User: The target is a DUF937 domain-containing protein from Xanthomonadaceae.

Target sequence: MNSNLESLAQQLSTHGNAPVPPEARQQVEQIVQQAPPQALSAGLQDAFNSDQTPPFAQMVGQLFGHANEQQKSGILGALLGGLGGASHPVVQQAGIDPNAPARATPQQVEQIAQQAQQQNPGIVGQMSQFYAQHPTLVKSLGGMALAVMLGRMHGSTRH

Starting 64-residue minibinder: SKEIERKIRQAIYLYILLQRLIRRIKKEIKKSNDKEDIELAYFLERMKHIIKEILKYLIKKANN

Predicted structure:
């Protein structure tokens, strides 16, 4: 079971810039696409609470920044729903037009997520469930970003 | 089933791969503090947490 993993690990340890195996990218995309929503939700919630990842609000901003226009509307709608609606004062304070969610910046969304986290202790779980119901968003960020960024690491040497 | 066992093997493979890539990238971050490497580490950590929970689900399903 682990022979392919041992070979890959040896490549990464020995040569430093070993290429990403082509099947790994596709396997990440497949496993996320086929995963049940409750497993995706649990994994996202674990990541949002980890000290090895950015705080919840920063990650929501990053995910928003990589989203298409329809996905941006969904993300912002879920956050504002967790605050009790688009009339919450933070919307004006952050400078967001709730009728034009695609114009919001990742930084503005981070501000709203920070306020939501302060005012709604359940927001991390609610947002994890939202993303789990949109596995294409999670798959896109995980699979394609992994392949692009690992190719960058393999093609780039740091001194 | 054989399909569940194949998915379990895939999840284990991906988990270990992600863990080793994170260690490698964190070494590069210590040298350069490069913002793009930090962002890559965050994406890899996120995916590792997701794969771990998928694996736990698949193992539980296989025992039923």
């Amino acid at each position: 079971m682990n022979s392919n993993l041992e070979s890959l690990a040896q490549q990464l340890s020995t040569h430093g810039n070993a290429p990403v195996p082509p099947e790994a990218r596709q396997q990440v995309e497949q496993i996320v696409q086929q995963a049940p929503p409750q497993a995706l939700s649990a994994g996202l919630q674990d990541a949002f609470n980890s000290d090895q990842t950015p705080p919840f609000a920063q990650m929501v901003g990053q995910l928003f920044g990589h989203a298409n226009e329809q996905q941006k509307s969904g993300i912002l709608g879920a956050l504002l729903g967790g605050l009790g609606g688009a009339s919450h004062p933070v919307v004006q304070q952050a400078g967001i037009d709730p009728n034009a969610p695609a114009r919001a910046t990742p930084q503005q969304v981070e501000q709203i997520a920070q306020q939501a986290q302060q005012q709604n202790p359940g927001i991390v779980g609610q947002m994890s469930q939202f993303y789990a119901q949109h596995p294409t968003l999670v798959k896109s960020l995980g699979g394609m970003a992994l392949a692009v960024m690992l190719g960058r690491m393999h093609g780039s040497t740091r001194h | 089933s054989k399909e569940i066992e194949r998915k379990i093997r895939q999840a284990i493979y991906l988990y270990i791969l992600l863990q080793r890539l994170i260690r490698r990238i964190k070494k590069e971050i210590k040298k350069s503090n490069d913002k793009e490497d930090i962002e890559l580490a965050y994406f890899l950590e996120r995916m590792k947490h997701i794969i771990k929970e998928i694996l736990k689900y698949l193992i539980k399903k296989a025992n039923n």

How does the binder sit?

Expert: All structures and outcomes here are computed by prediction, not measured. The binder has two helices. On the first, Leu14 rests against target Gln27, Val28 and Ile31. The second makes most of the contacts, with Met47, Ile50 and Ile54 meeting a largely nonpolar surface and His49 and Lys52 engaging target Asp46.

User: Binder Lys7 hydrogen-bonds to target Gln34, Arg9 has no steady partner, and Glu28 grazes target Arg158. How is predicted binding affected by Lys7→Met/Arg9→Met/Glu28→Asp?

Expert: Negatively, so the starting design remains the current lead. Met7 touches target Gln34 without the hydrogen bond, Met9 reaches target Leu5, and Asp28 has no lasting contact. Losing that bond may matter, but no substitution is isolated.

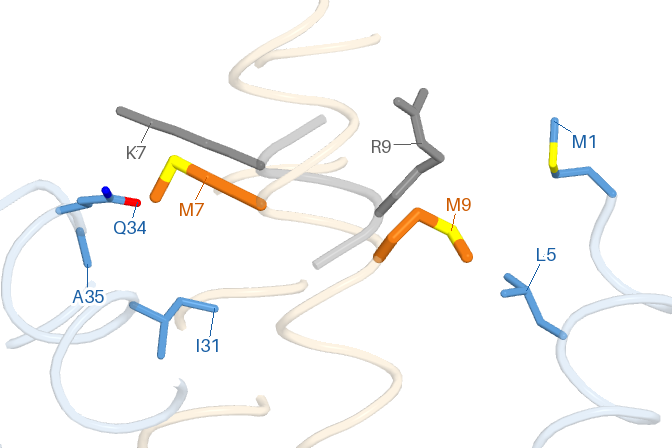
Lys7→Met and Arg9→Met near target Leu5 and Gln34, with old side chains gray, new ones orange and target residues blue. Each close-up shows one of several predicted models, with close polar atoms joined by dashes; the text goes by what most predictions agree on, which may be fewer bonds.

User: Binder Tyr42 lies against target Thr53 and Pro54. Does Tyr42→Arg make a weaker predicted binder?

Expert: Yes, much weaker, and it is dropped. The candidate cannot be placed reliably. This design may depend on the ring resting against that loop.

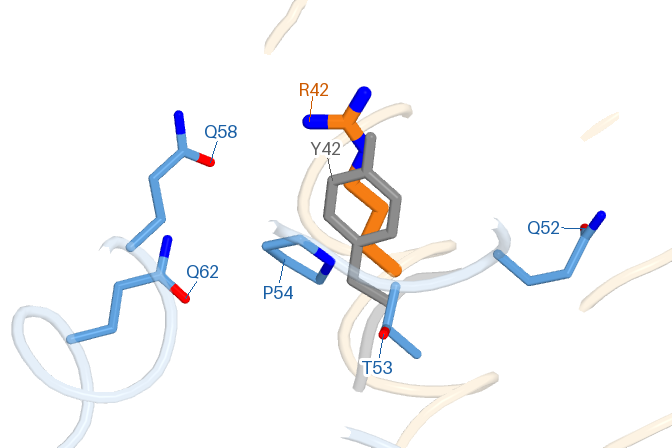
Tyr42→Arg beside target Thr53 and Pro54.

User: Binder Arg9 lacks a partner, Ala11 brushes target Ile31, and Lys52 forms a salt bridge with target Asp46. Label Arg9→Glu/Ala11→Leu/Lys52→Glu as a predicted gain, loss or neutral.

Expert: A large loss, with no dependable binding geometry. Glu52 would face an acid with an acid, and Leu11 could crowd the interface, though neither explanation is established.

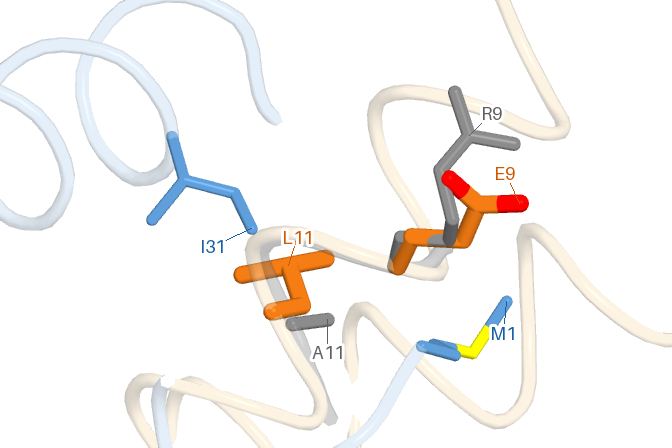
Arg9→Glu and Ala11→Leu laid onto the earlier design's pose, near target Met1 and Ile31.

User: Binder Leu14 contacts target Gln27, Val28 and Ile31, Glu28 skims target Arg158, and Glu45 meets target Gln52. Is Leu14→Glu/Glu28→Arg/Glu45→Asp predicted to hold on more tightly?

Expert: Seemingly not; its grip loosens greatly, and its placement is uncertain. Burying a charge at position 14 against nonpolar side chains is one plausible cause among the three.

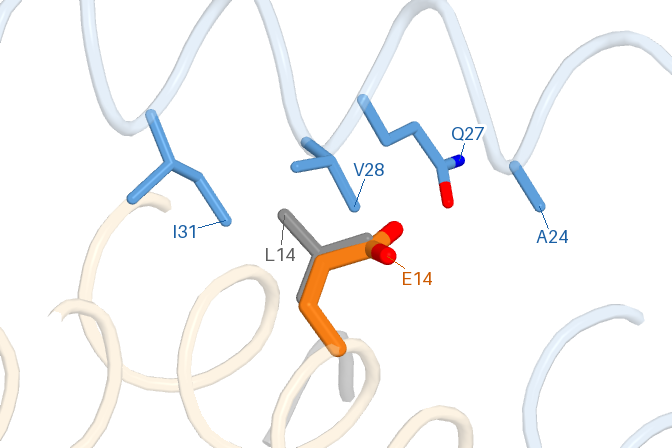
Leu14→Glu facing target Gln27, Val28 and Ile31.

User: Binder Lys7 bonds to target Gln34, Leu17 lightly touches target Ala24, and Arg24 leans on target Met153. Does Lys7→Ile/Leu17→Asp/Arg24→His reduce predicted affinity?

Expert: Yes, sharply, leaving no trustworthy pose and the current lead unchanged. Isoleucine cannot make lysine's hydrogen bond, and aspartate favors neither helices nor greasy surfaces, so several causes are possible.

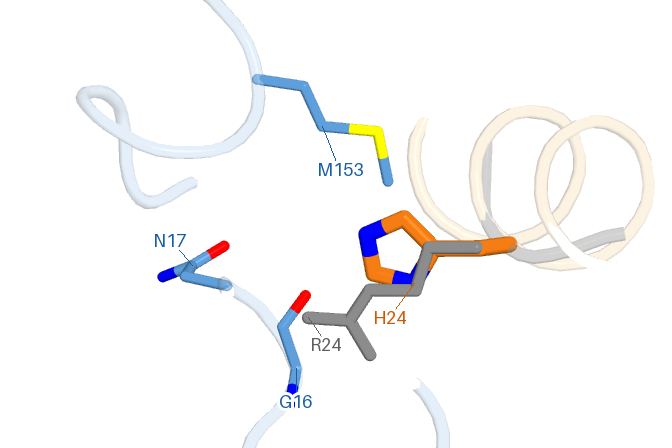
Arg24→His laid onto the earlier design's pose, near target Gly16, Asn17 and Met153.

User: Binder Arg46 lies against target Ala47 and Met59. Is the modelled interaction likely to be reinforced by Arg46→Phe?

Expert: Yes, greatly, and this becomes the current lead. Phe46 keeps both partners and adds target Leu44 and Phe48. This hydrophobic pocket probably welcomes an aromatic ring, whereas arginine brings a charge that is costly to bury. The first helix also adjusts, with binder Leu17 reaching target Leu146 and binder Leu21 reaching target Met153.

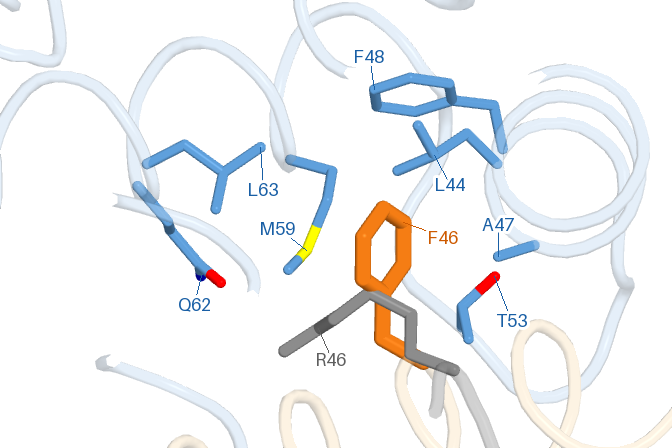
Arg46→Phe among target Leu44, Ala47, Phe48 and Met59.

User: In that design, binder Tyr13 touches target Pro21, Glu28 pairs with target Arg152, and Leu58 has no regular contact. How is predicted binding affected by Tyr13→Met/Glu28→Leu/Leu58→Tyr?

Expert: Positively, and all three carry forward in the current lead. Met13 has no steady partner, Leu28 only grazes target Ser156, and Tyr58 settles against target Pro36. Rings often sit well on proline, which may outweigh the lost salt bridge, but the credit cannot be divided.

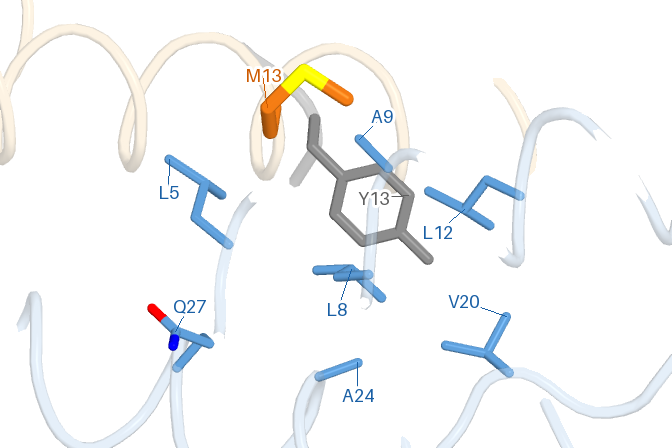
Tyr13→Met near target Leu12, Val20 and Gln27.

User: Binder Glu36 forms a salt bridge with target Arg152, Ile50 meets target Gly43 and Leu44, and Ile54 meets target Ile31 and Ala35. Does Glu36→Phe/Ile50→Leu/Ile54→Met make a weaker predicted binder?

Expert: Yes, far weaker, so it is set aside. Phe36 touches target Val148, while Leu50 and Met54 add target Leu40 and Ala39, respectively. However, the salt bridge disappears, as do hydrogen bonds from binder Lys7 and Gln10. The added nonpolar contact probably cannot repay those losses, or the new shapes fit less well.

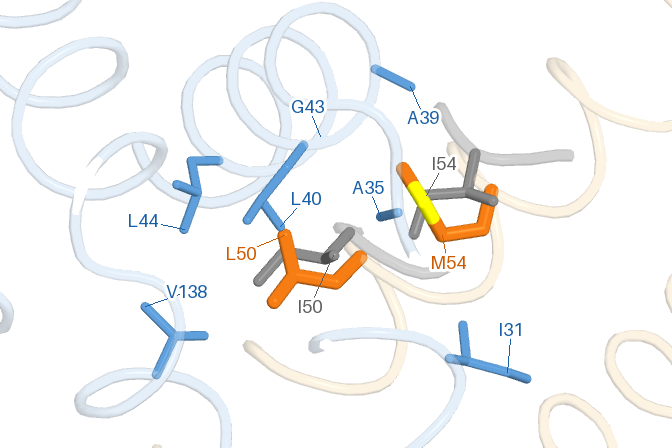
Ile50→Leu and Ile54→Met near target Ile31, Ala39, Leu40 and Leu44.

User: Binder Phe43 contacts target Met59, Gln62, His66 and Leu141. Is Phe43→Met a predicted gain, loss or neutral?

Expert: Neutral, so Phe43 stays. Methionine keeps target Met59 and Leu141, suggesting that the nonpolar contacts suffice without a ring.

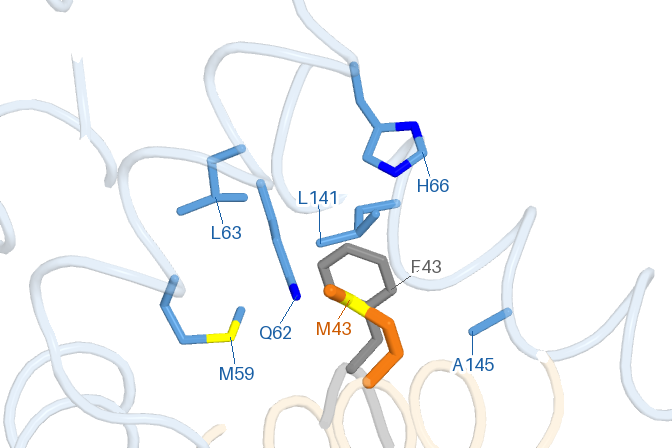
Phe43→Met near target Met59, Gln62, His66 and Leu141.

User: Binder Arg24 runs along target Met149 and Met153. Is Arg24→Gln predicted to hold on more tightly?

Expert: Seemingly not; its grip stays similar, and it is not adopted. Gln24 still touches target Met153, so the charge appears dispensable.

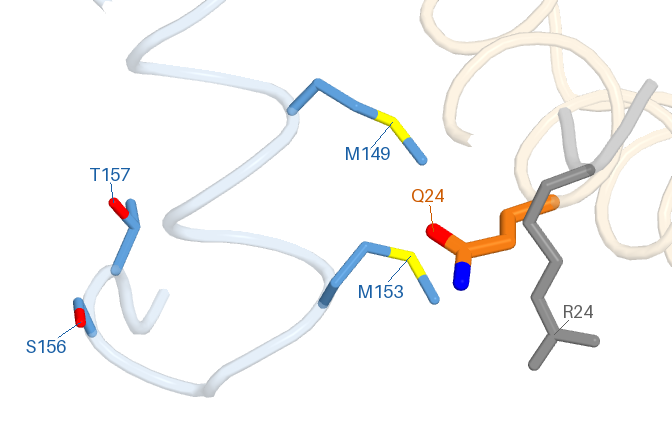
Arg24→Gln beside target Met149 and Met153.

User: Binder Glu39 hydrogen-bonds to target His66. Does Glu39→Gln reduce predicted affinity?

Expert: No, it leaves it about as is, and Glu39 remains. Gln39 only brushes target Gln62 and His66, so that bond probably contributes little.

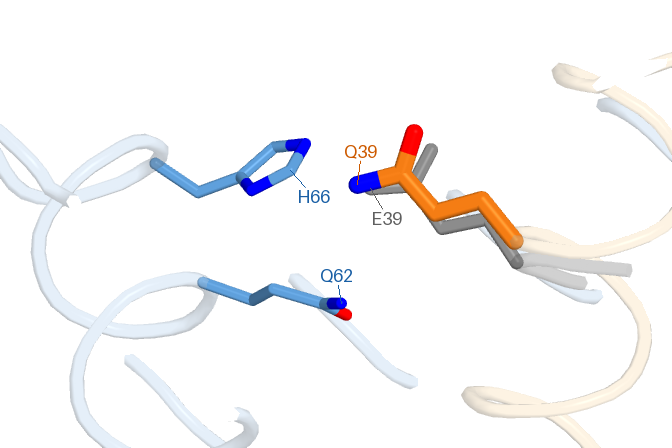
Glu39→Gln beside target Gln62 and His66.

User: In the current lead, binder Tyr42 rests on target Pro54. Is the modelled interaction likely to be reinforced by Tyr42→Arg here?

Expert: No, it is likely left as is, and Tyr42 stays. Arg42 lies along target Thr53 and Pro54. The same substitution badly hurts the starting design, so context matters. Perhaps the improved interface, with Phe46 nearby, depends less on this ring.

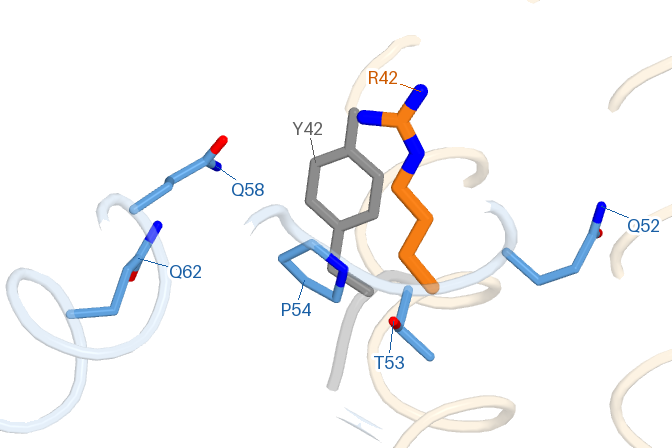
Tyr42→Arg near target Gln52, Thr53 and Pro54.

User: Binder Glu53 touches target Ala42 and Gly43, close to the like-charged target Asp46. How is predicted binding affected by Glu53→His?

Expert: It isn't, really, and the current lead stands. His53 replaces the repulsion with a hydrogen bond to target Asp46. Binder Ile50 and Tyr58 lose contacts with target Gly43 and Pro36, respectively, possibly offsetting that benefit.

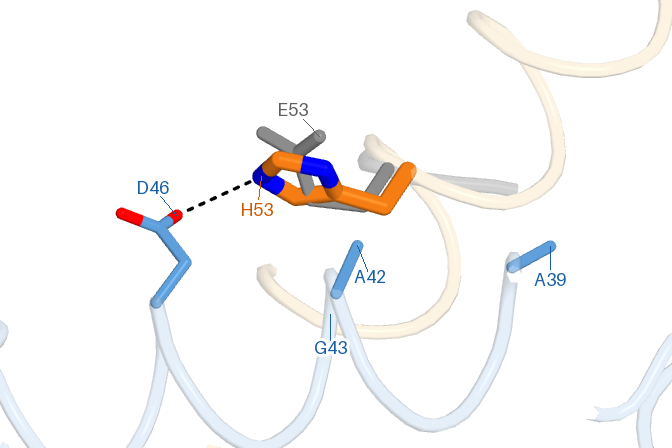
Glu53→His beside target Ala42, Gly43 and Asp46.

User: Binder Leu17 touches target Val20 and Leu146, Arg20 has no steady partner, and Phe43 meets target Met59, Gln62, His66 and Leu141. Does Leu17→Phe/Arg20→Phe/Phe43→Tyr make a weaker predicted binder?

Expert: No, it is essentially unchanged and is not kept. Phe17 spreads to target Pro21, Ala24 and Leu150, Phe20 reaches partners including target Met153, and Tyr43 hydrogen-bonds to target Gln62. A few contacts vanish elsewhere, but it is unclear why the broader coverage brings no gain.

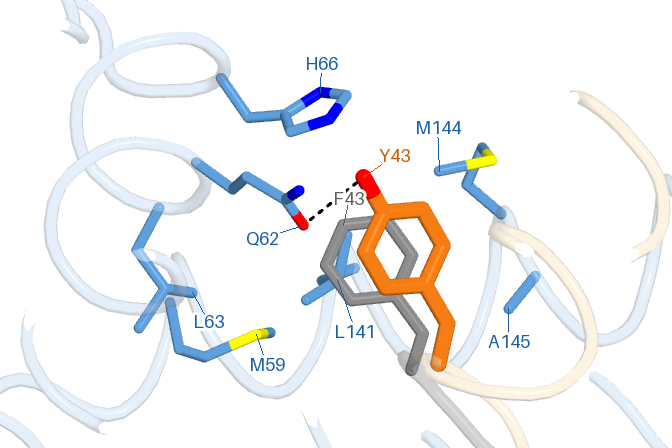
Phe43→Tyr among target Met59, Gln62, Leu141 and Met144.

User: Binder Met13 and Leu18 lack lasting contacts, and Glu53 sits by target Ala42, Gly43 and Asp46. Label Met13→Tyr/Leu18→Phe/Glu53→His as a predicted gain, loss or neutral.

Expert: Neutral, so none is adopted. Tyr13 meets target Gln27, Phe18 meets target Val28 and Leu146, and His53 again bonds to target Asp46. Binder Leu17 and Leu21 both lose target Leu146, so contacts may simply be traded.

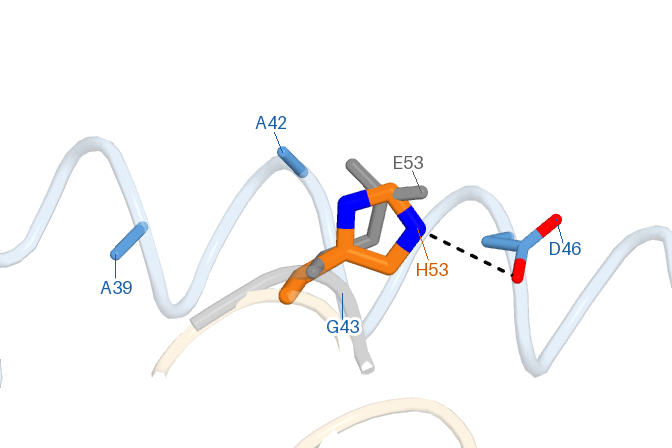
Glu53→His near target Ala39, Ala42 and Asp46.

User: Binder Leu21 nestles against target Leu146, Met149 and Met153. Is Leu21→Asn predicted to hold on more tightly?

Expert: Seemingly not; its grip stays similar, and Leu21 remains. Asn21 keeps target Met149 and hydrogen-bonds to the backbone of target Pro19, perhaps compensating for the reduced hydrophobic contact.

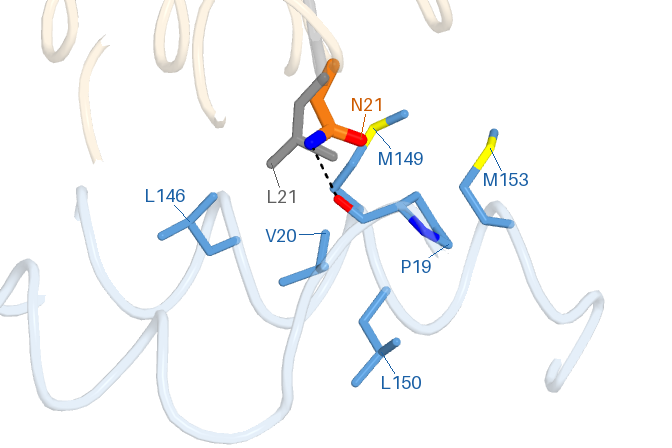
Leu21→Asn near target Pro19, Leu146, Met149 and Met153.

User: Which design is best overall, and what does this target want?

Expert: The best is Tyr13→Met/Glu28→Leu/Arg46→Phe/Leu58→Tyr, with a confidently modelled interface and far better predicted binding than the start.

Final sequence: SKEIERKIRQAIMLYILLQRLIRRIKKLIKKSNDKEDIELAYFLEFMKHIIKEILKYYIKKANN

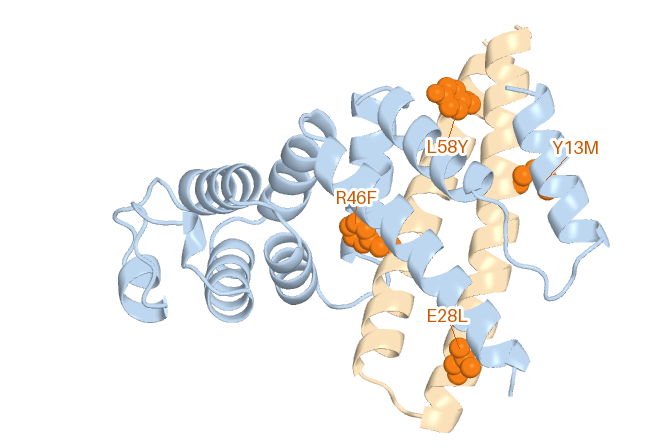
The whole final complex, with the target pale blue, the binder pale orange and side chains that differ from the start as orange spheres.

Above all, the predictions favor phenylalanine over arginine at binder position 46, in the pocket of target Leu44, Ala47, Phe48 and Met59. With less certainty, since they change only in groups, they favor nonpolar Leu14, Ile50 and Ile54 in the binder, Tyr58 against target Pro36, and Lys7 beside target Gln34. They also favor opposite charges, with binder Lys52 facing target Asp46 and binder Glu36 facing target Arg152.

In the improved design, binder position 43 accepts phenylalanine or methionine, and positions 21, 24, 39, 42 and 53 each tolerate the alternative tried. The predictions caution against acids at binder positions 14, 17 and 52, against replacing Tyr42 in the starting design, and against assuming that more contacts mean tighter binding.